Side-chain edits in a nanobody designed against the thioesterase YigI

The target was the medium/long-chain acyl-CoA thioesterase YigI from Actinomycetes: MPETLLPRADEVERLILASPFHRWLGLRVTALSERSITVQAPWREEFVSDPGRGTAHGGVLAAMADLAADWALVGTIGRAVPTVDLRVDYLRPARPGPLTAVGTVVKPGRQVSVSEAVVTGADGKVVAVGRGTFLSAVEGASR

The starting binder was a nanobody, numbered sequentially along its chain: DVQLQASGGGSVQAGGSLRLSCVASQNIFRNNISGWYRQVPGSQRERVALIFLTTTVYAGSVEGRFTISRDNAKNSIYLQMNNLKPEDSAVYYCRAKDFRVYWGQGTQVTVSS

A model of the two together, with the target as the first chain:
Amino acid sequence: MPETLLPRADEVERLILASPFHRWLGLRVTALSERSITVQAPWREEFVSDPGRGTAHGGVLAAMADLAADWALVGTIGRAVPTVDLRVDYLRPARPGPLTAVGTVVKPGRQVSVSEAVVTGADGKVVAVGRGTFLSAVEGASR
Amino acid sequence: DVQLQASGGGSVQAGGSLRLSCVASQNIFRNNISGWYRQVPGSQRERVALIFLTTTVYAGSVEGRFTISRDNAKNSIYLQMNNLKPEDSAVYYCRAKDFRVYWGQGTQVTVSS
């Protein structure tokens, strides 16, 4: 089917914001394709890890990587699914400013899918990368 | 393969109501983004309503008048269409996506003045 029949970024944004945590992050969905999603979170004082440096807590970066990698699956398999595992490499400090995560499907699978994410800071530099496996299997699916 | 079958279309006067049904041959609506689309001759097919888990999204032109719902026991989604207008006349299609996109065969809705 034509790509124009995918849900729009603003519609997926409403779906992702069903989660109170995602609403707390202030998530925006700024792009969506069959294999990818771009999300952005505005800066919050609560993201700070070390008050002296003012940089983002690694847990926030991991959360951005997780949700972007997971929700990248929406265009590919029509749903977001639970995370099985996630590995995050922290590459640079994230200074105050909006955080952007691009999730990309690496391999869709009926049981398990693999996706990755790149998290960038407001200066456009990559601050973290993640890769995870996601439980695509659904309860009650016919075999 | 999942097969979707839409039904419930018909002719009504403006201000009337119709309820569309879409039944799937297996459980697809429970965990997958699903919805209703419509098409008038000469135009592109447009989204009307989506449902995912407990969240629904509507096109602005139908919000407040149409309600999408799901019954997992019957492998079905529905579109309750109230306060119908002539511009709602179209062929309505249900859609679901897992690794493939599945479309129902359309059901005609005709709203007369």
């Amino acid at each position: 089917m034509p790509e124009t029949l995918l849900p729009r970024a603003d519609e997926v944004e409403r779906l992702i914001l069903a989660s109170p945590f995602h609403r707390w992050l202030g998530l925006r969905v700024t792009a969506l394709s069959e294999r990818s999603i771009t999300v952005q979170a505005p800066w919050r004082e609560e993201f700070v890890s070390d008050p002296g440096r003012g940089t983002a807590h690694g847990g926030v970066l991991a959360a951005m990587a997780d949700l972007a990698a997971d929700w990248a699956l929406v265009g590919t398999i029509g749903r977001a699914v639970p995370t099985v595992d996630l590995r995050v490499d922290y590459l640079r400090p994230a200074r105050p400013g909006p955080l952007t995560a691009v999730g990309t499907v690496v391999k869709p699978g009926r049981q398990v899918s693999v996706s990755e994410a790149v998290v960038t800071g407001a200066d456009g530099k990559v601050v973290a990368v993640g890769r995870g496996t996601f439980l695509s299997a659904v309860e009650g699916a016919s075999r | 393969d999942v097969q979707l079958q839409a039904s419930g279309g018909g002719s009504v006067q403006a201000g009337g109501s119709l309820r569309l049904s879409c039944v799937a041959s297996q459980n697809i609506f429970r965990n997958n983004i699903s919805g209703w689309y419509r098409q008038v001759p000469g135009s592109q097919r447009e989204r009307v309503a989506l449902i995912f888990l407990t969240t629904t999204v509507y096109a602005g032109s139908v919000e407040g008048r149409f309600t999408i719902s799901r019954d997992n026991a019957k492998n079905s989604i529905y579109l309750q269409m109230n306060n119908l207008k002539p511009e709602d006349s179209a062929v309505y299609y249900c859609r679901a996506k897992d690794f493939r996109v599945y479309w129902g065969q359309g059901t005609q809705v005709t709203v007369s003045s």

All structures and effects described here were computed, and none was measured in an experiment.

The first step combined S34T in CDR1 with K97N in CDR3, and the modeled complex suggested much tighter binding. Position 34 had no steady contact in either form. K97 had hydrogen-bonded to the backbone of target T76, whereas the shorter N97 only rested against target G78. Meanwhile, binder D98 gained salt bridges to target R79 and R110, and binder F99 a backbone hydrogen bond to target I77. Removing a positive charge near these arginines may have helped, although neither edit was tested alone. Both were carried forward.

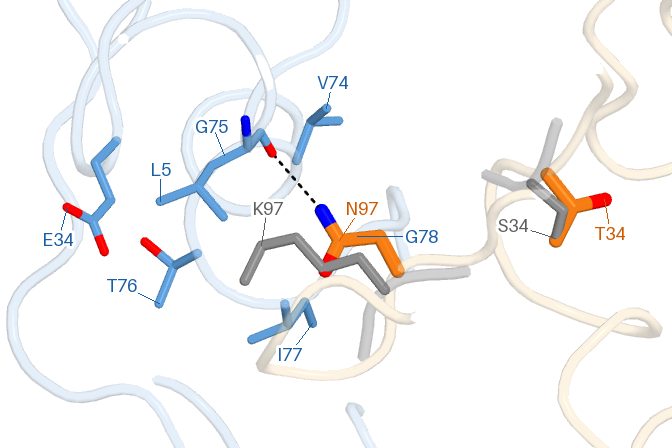
K97N and S34T with target residues including T76, I77 and G78 (old side chains gray, new ones orange, target blue). These views use one predicted model apiece and draw its polar contacts as dashes; the text follows the consensus of the predictions, so the two can differ.

The binder bearing I33S was predicted to stick far worse than the running best. I33 had lain against target L15, V74 and G78, and the variant could not be placed reliably. A small, polar serine probably could not cover this nonpolar patch, and isoleucine stayed.

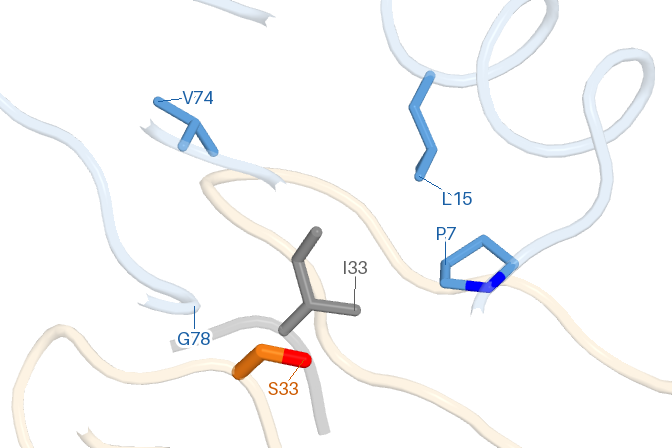
I33S with target P7, L15, V74 and G78.

Carrying R30Y and V57I, the binder was expected to attach about as firmly as before. Neither residue at position 30 engaged the target steadily. I57 kept valine's contacts with target R14 and L15 and reached target E11, which binder L50 no longer touched. Neither edit was kept.

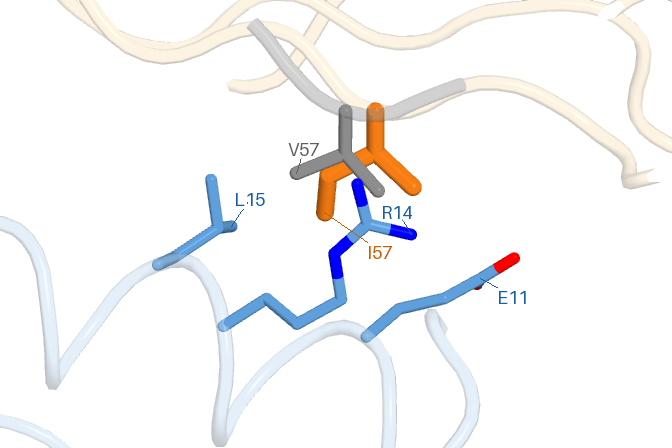
V57I with target E11, R14 and L15.

In the L50R variant, the predicted hold on the target was far weaker. L50, in CDR2, had packed against target E11, so an arginine might have offered a salt bridge, but no dependable pose emerged. The long, charged side chain may not have fitted, and it was discarded.

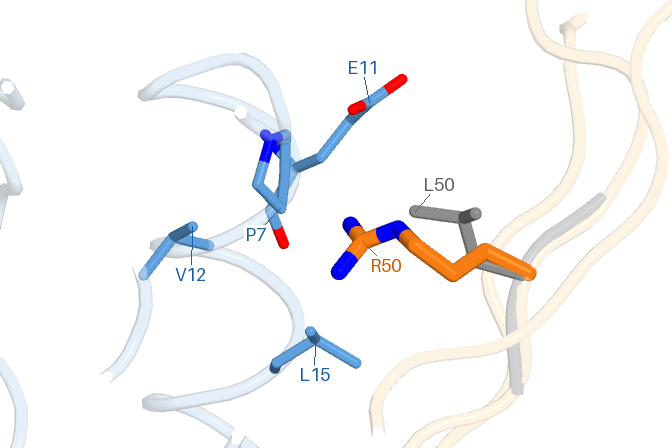
L50R, laid onto the earlier pose, with target P7, E11, V12 and L15.

With L50V and F99Y, the computed affinity fell sharply. V50 touched target L15 instead of E11, while Y99 gained a hydrogen bond to the backbone of target G109 but left P108. Binder T55 and V57 lost target L15, and binder D98 its bridge to target R110. These losses may have outweighed the gains, and the pair was dropped.

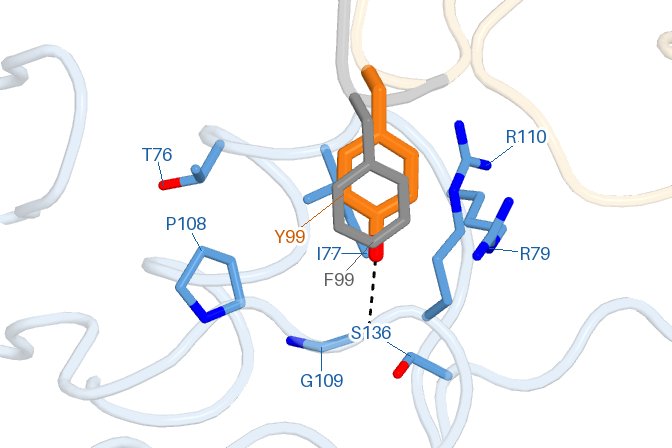
F99Y with target I77, R79, P108, G109 and R110.

The model suggested that D98W loosened binding relative to the running best. Aspartate had paired with target R79 and R110, whereas the bulky, neutral tryptophan only grazed them. Charge seemed to matter more than size here, and D98 remained.

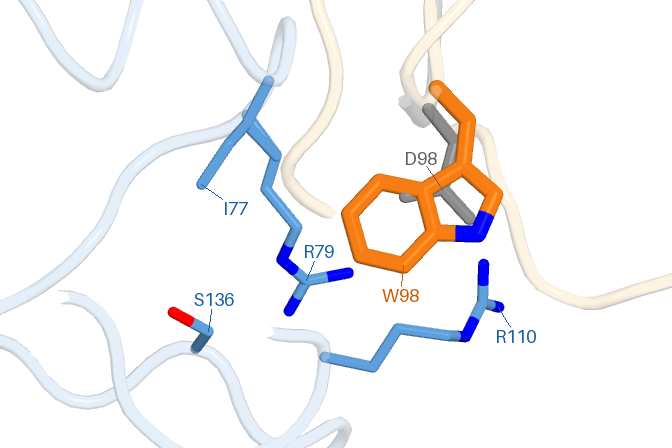
D98W with target I77, R79 and R110.

The binder bearing R95P and F99V was predicted to stick far worse and was set aside. R95 had hydrogen-bonded to the backbone of target L5, and F99 had spanned target I77 and P108 to R110. The variant had no reliable pose; proline may have distorted the base of CDR3, or valine may have been too small to replace the ring.

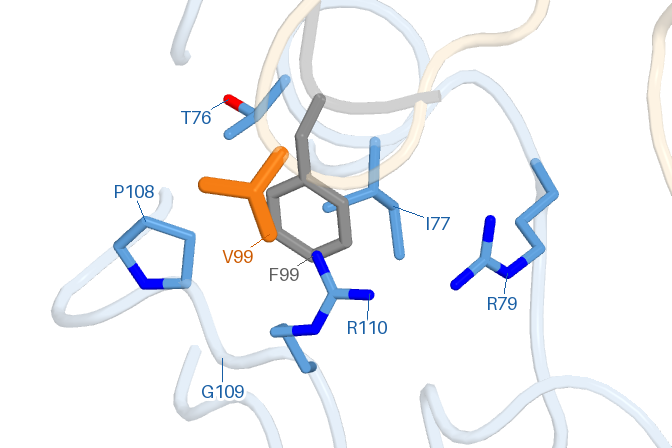
F99V with target I77, P108, G109 and R110.

Carrying D98S, the binder was expected to attach much less firmly. Its position on the target became uncertain, and the edit was rejected. Like tryptophan, serine could not form salt bridges to target R79 and R110, again suggesting a need for negative charge.

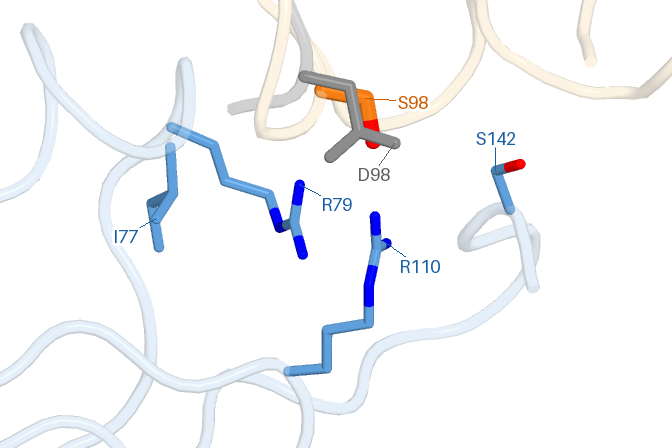
D98S with target I77, R79 and R110.

In the variant with R30S and R95A, the modeled hold was stronger. Position 30 still had no steady partner, and A95 stayed against target L5 without arginine's hydrogen bond. Binder N31 gained packing and a hydrogen bond at target A80, and binder W103 reached target P2. Shedding positive charge may have suited this arginine-rich site, though the contributions could not be separated. This became the running best.

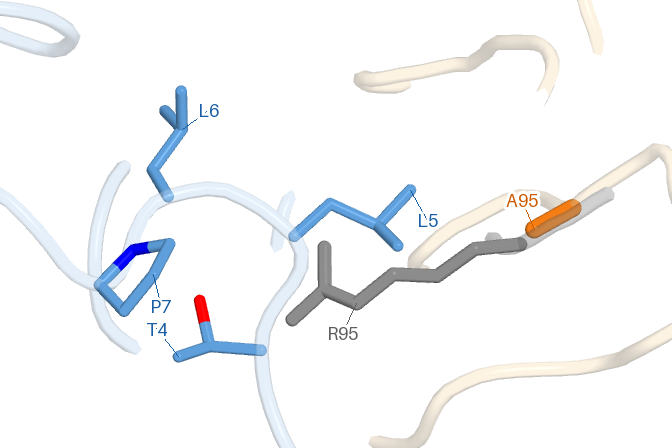
R95A with target T4, L5, L6 and P7.

With N32M and L53F, the predicted affinity fell steeply. M32, like asparagine, only brushed the target, while F53 met target L15 and R79 in place of A80. The binder shifted, possibly to accommodate the added bulk, and its N31 lost its hydrogen bonds and packing with target A80. Both edits were abandoned.

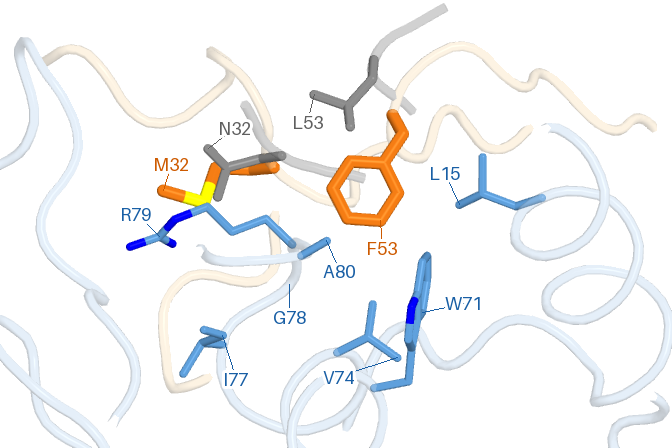
L53F and N32M with target residues including L15, R79 and A80.

The modeled complex suggested that I33K greatly loosened binding. In the running best, I33 packed against target L5, L6 and G78 and shared a backbone hydrogen bond with G78. Lysine found hydrogen bonds to target T4, L5 and G75, but the pose moved, breaking the G78 bond and parting binder N31 from target A80. The site appeared to prefer a nonpolar residue, and lysine was not kept.

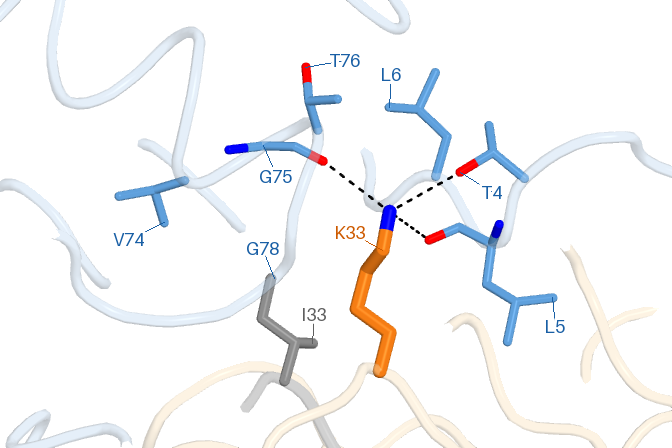
I33K with target T4, L5, L6, G75 and G78.

The binder bearing N32E was predicted to stick far worse than the running best. Asparagine had skimmed target G78 and R79, whereas glutamate formed salt bridges with target R79 and R143. However, neighboring binder N31 came away from target A80, so the new pairing may have pulled CDR1 out of position. N32 stayed.

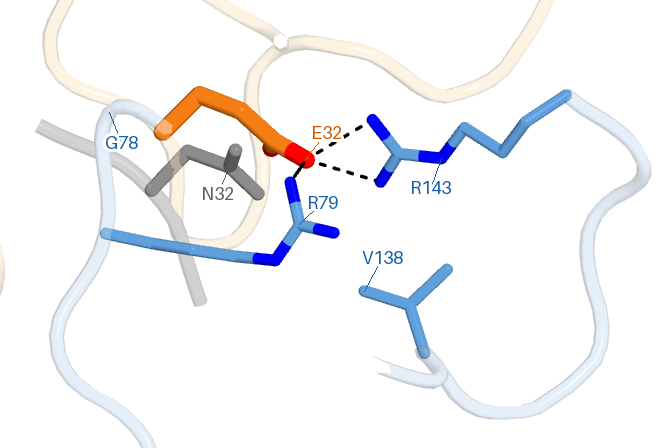
N32E with target G78, R79, V138 and R143.

Carrying V57E, the binder was expected to attach less firmly. Glutamate formed a salt bridge with target R14 but gave up valine's contact with target L15. The charge pair apparently did not repay the lost nonpolar packing, and valine was retained.

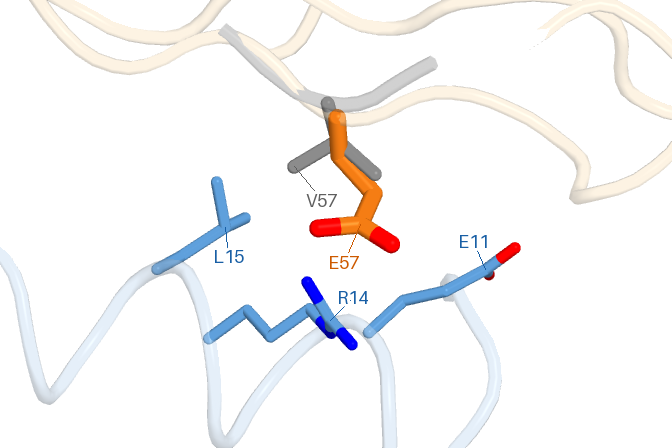
V57E with target E11, R14 and L15.

In the variant with F52Q and T56S, the predicted hold was far weaker. The ring of F52 had sat against target L15, W71, V74 and A80, a surface that glutamine scarcely reached, and binder N31 also lost A80. Because T56 had only grazed target R14, the missing ring was the likelier cause, though it was not isolated. Neither edit was adopted.

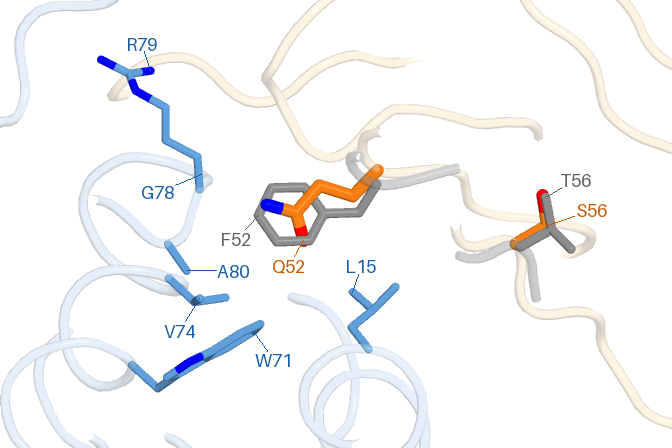
F52Q and T56S with target L15, W71, V74 and A80.

With L50S and F99W, the computed affinity fell. S50 exchanged faint contacts with target L5 and L6 for a hydrogen bond to target E11, and W99 kept phenylalanine's partners except target R79. Binder N31 and L53 lost their packing against target A80. The contacts did not single out either edit, and both were dropped.

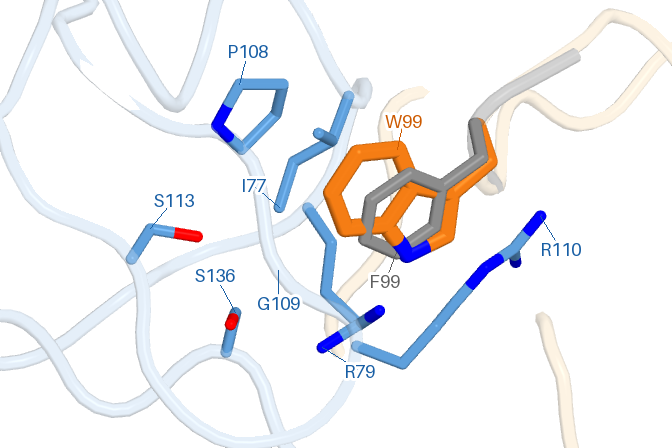
F99W with target I77, R79, P108, G109 and R110.

The model suggested that N97K with D98S made binding much looser. Lysine recovered its hydrogen bond to the backbone of target T76, but serine lost the bridges to target R79 and R110, and packing at target A80 diminished. The outcome resembled that of D98S alone, and the running best stood.

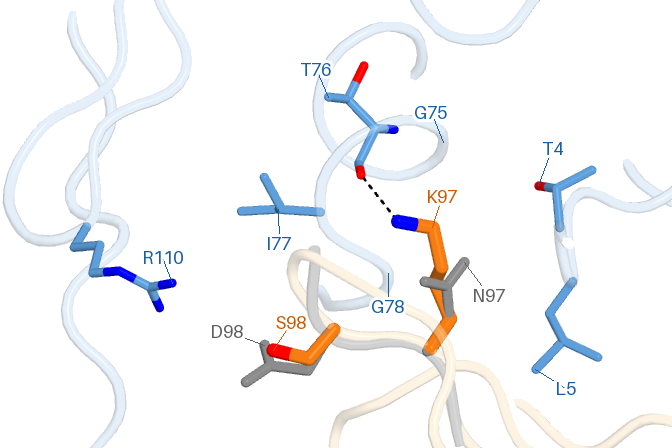
N97K and D98S with target L5, T76, G78 and R110.

The binder bearing I33F was predicted to stick better than the running best. Phenylalanine preserved isoleucine's contacts, including the backbone bond to target G78, and extended to target P7, L15 and V74. Binder N97 gained a hydrogen bond to target T4, while binder N31 kept only its backbone pairing with target A80. The larger ring probably filled the nonpolar patch more completely, and it was carried forward.

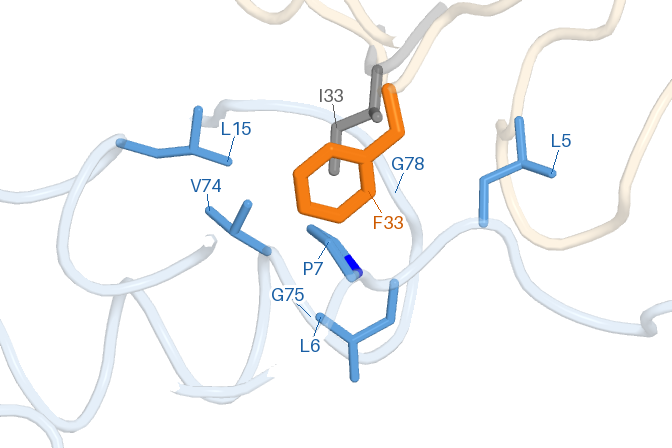
I33F with target L5, L6, P7, L15, V74 and G78.

Carrying T34S and A95F, the binder was expected to attach less firmly. S34 lost threonine's light touch on target L5. F95 packed against that leucine as alanine had, but binder F33 lost target L5 and L6, perhaps because the rings competed for space. Neither edit was kept.

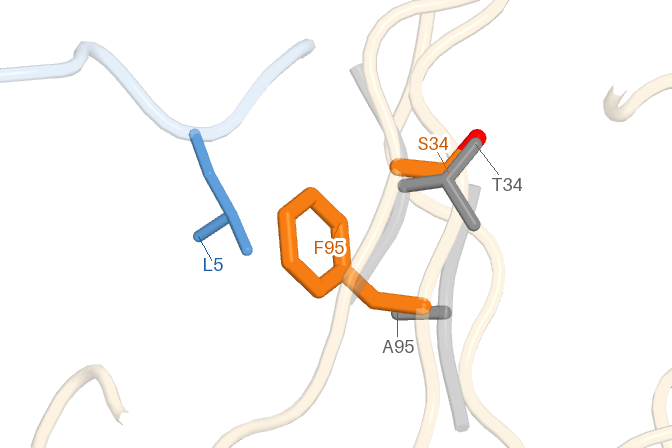
A95F and T34S with target L5.

The best design overall combined R30S, I33F, S34T, R95A and K97N. Its interface was modeled with confidence, and it was predicted to bind far better than the starting nanobody.

Its sequence was: DVQLQASGGGSVQAGGSLRLSCVASQNIFSNNFTGWYRQVPGSQRERVALIFLTTTVYAGSVEGRFTISRDNAKNSIYLQMNNLKPEDSAVYYCAANDFRVYWGQGTQVTVSS

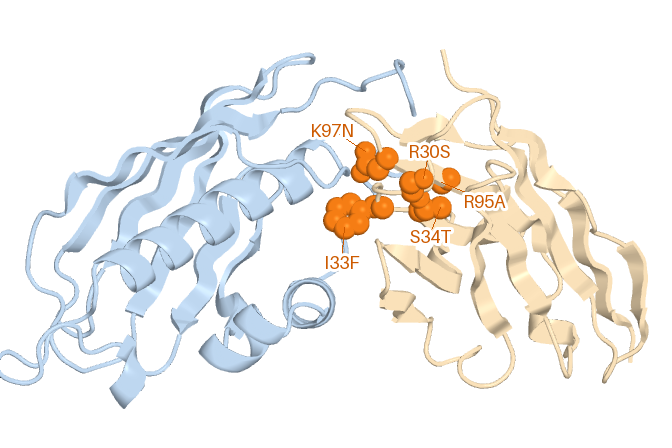
The whole final complex, with the target pale blue, the binder pale orange and side chains that differ from the start as orange spheres.

The predictions favored a binder that covered the target's nonpolar surfaces with phenylalanines: F33 against target L5 to P7, L15 and V74; F52 against target L15, W71, V74 and A80; and F99 against target I77 and P108 to R110. Of these, only position 33 was tested alone. They also favored an acidic D98 facing target R79, nonpolar residues at binder positions 50 and 57, and backbone hydrogen bonds from binder N31, F33 and F99 to target A80, G78 and I77, respectively. Paired edits pointed, less certainly, to compact residues at binder positions 95 and 97. The predictions disfavored serine or lysine at binder position 33, arginine at 50, loss of the charge at 98, and new salt bridges gained at the expense of existing packing or backbone bonds.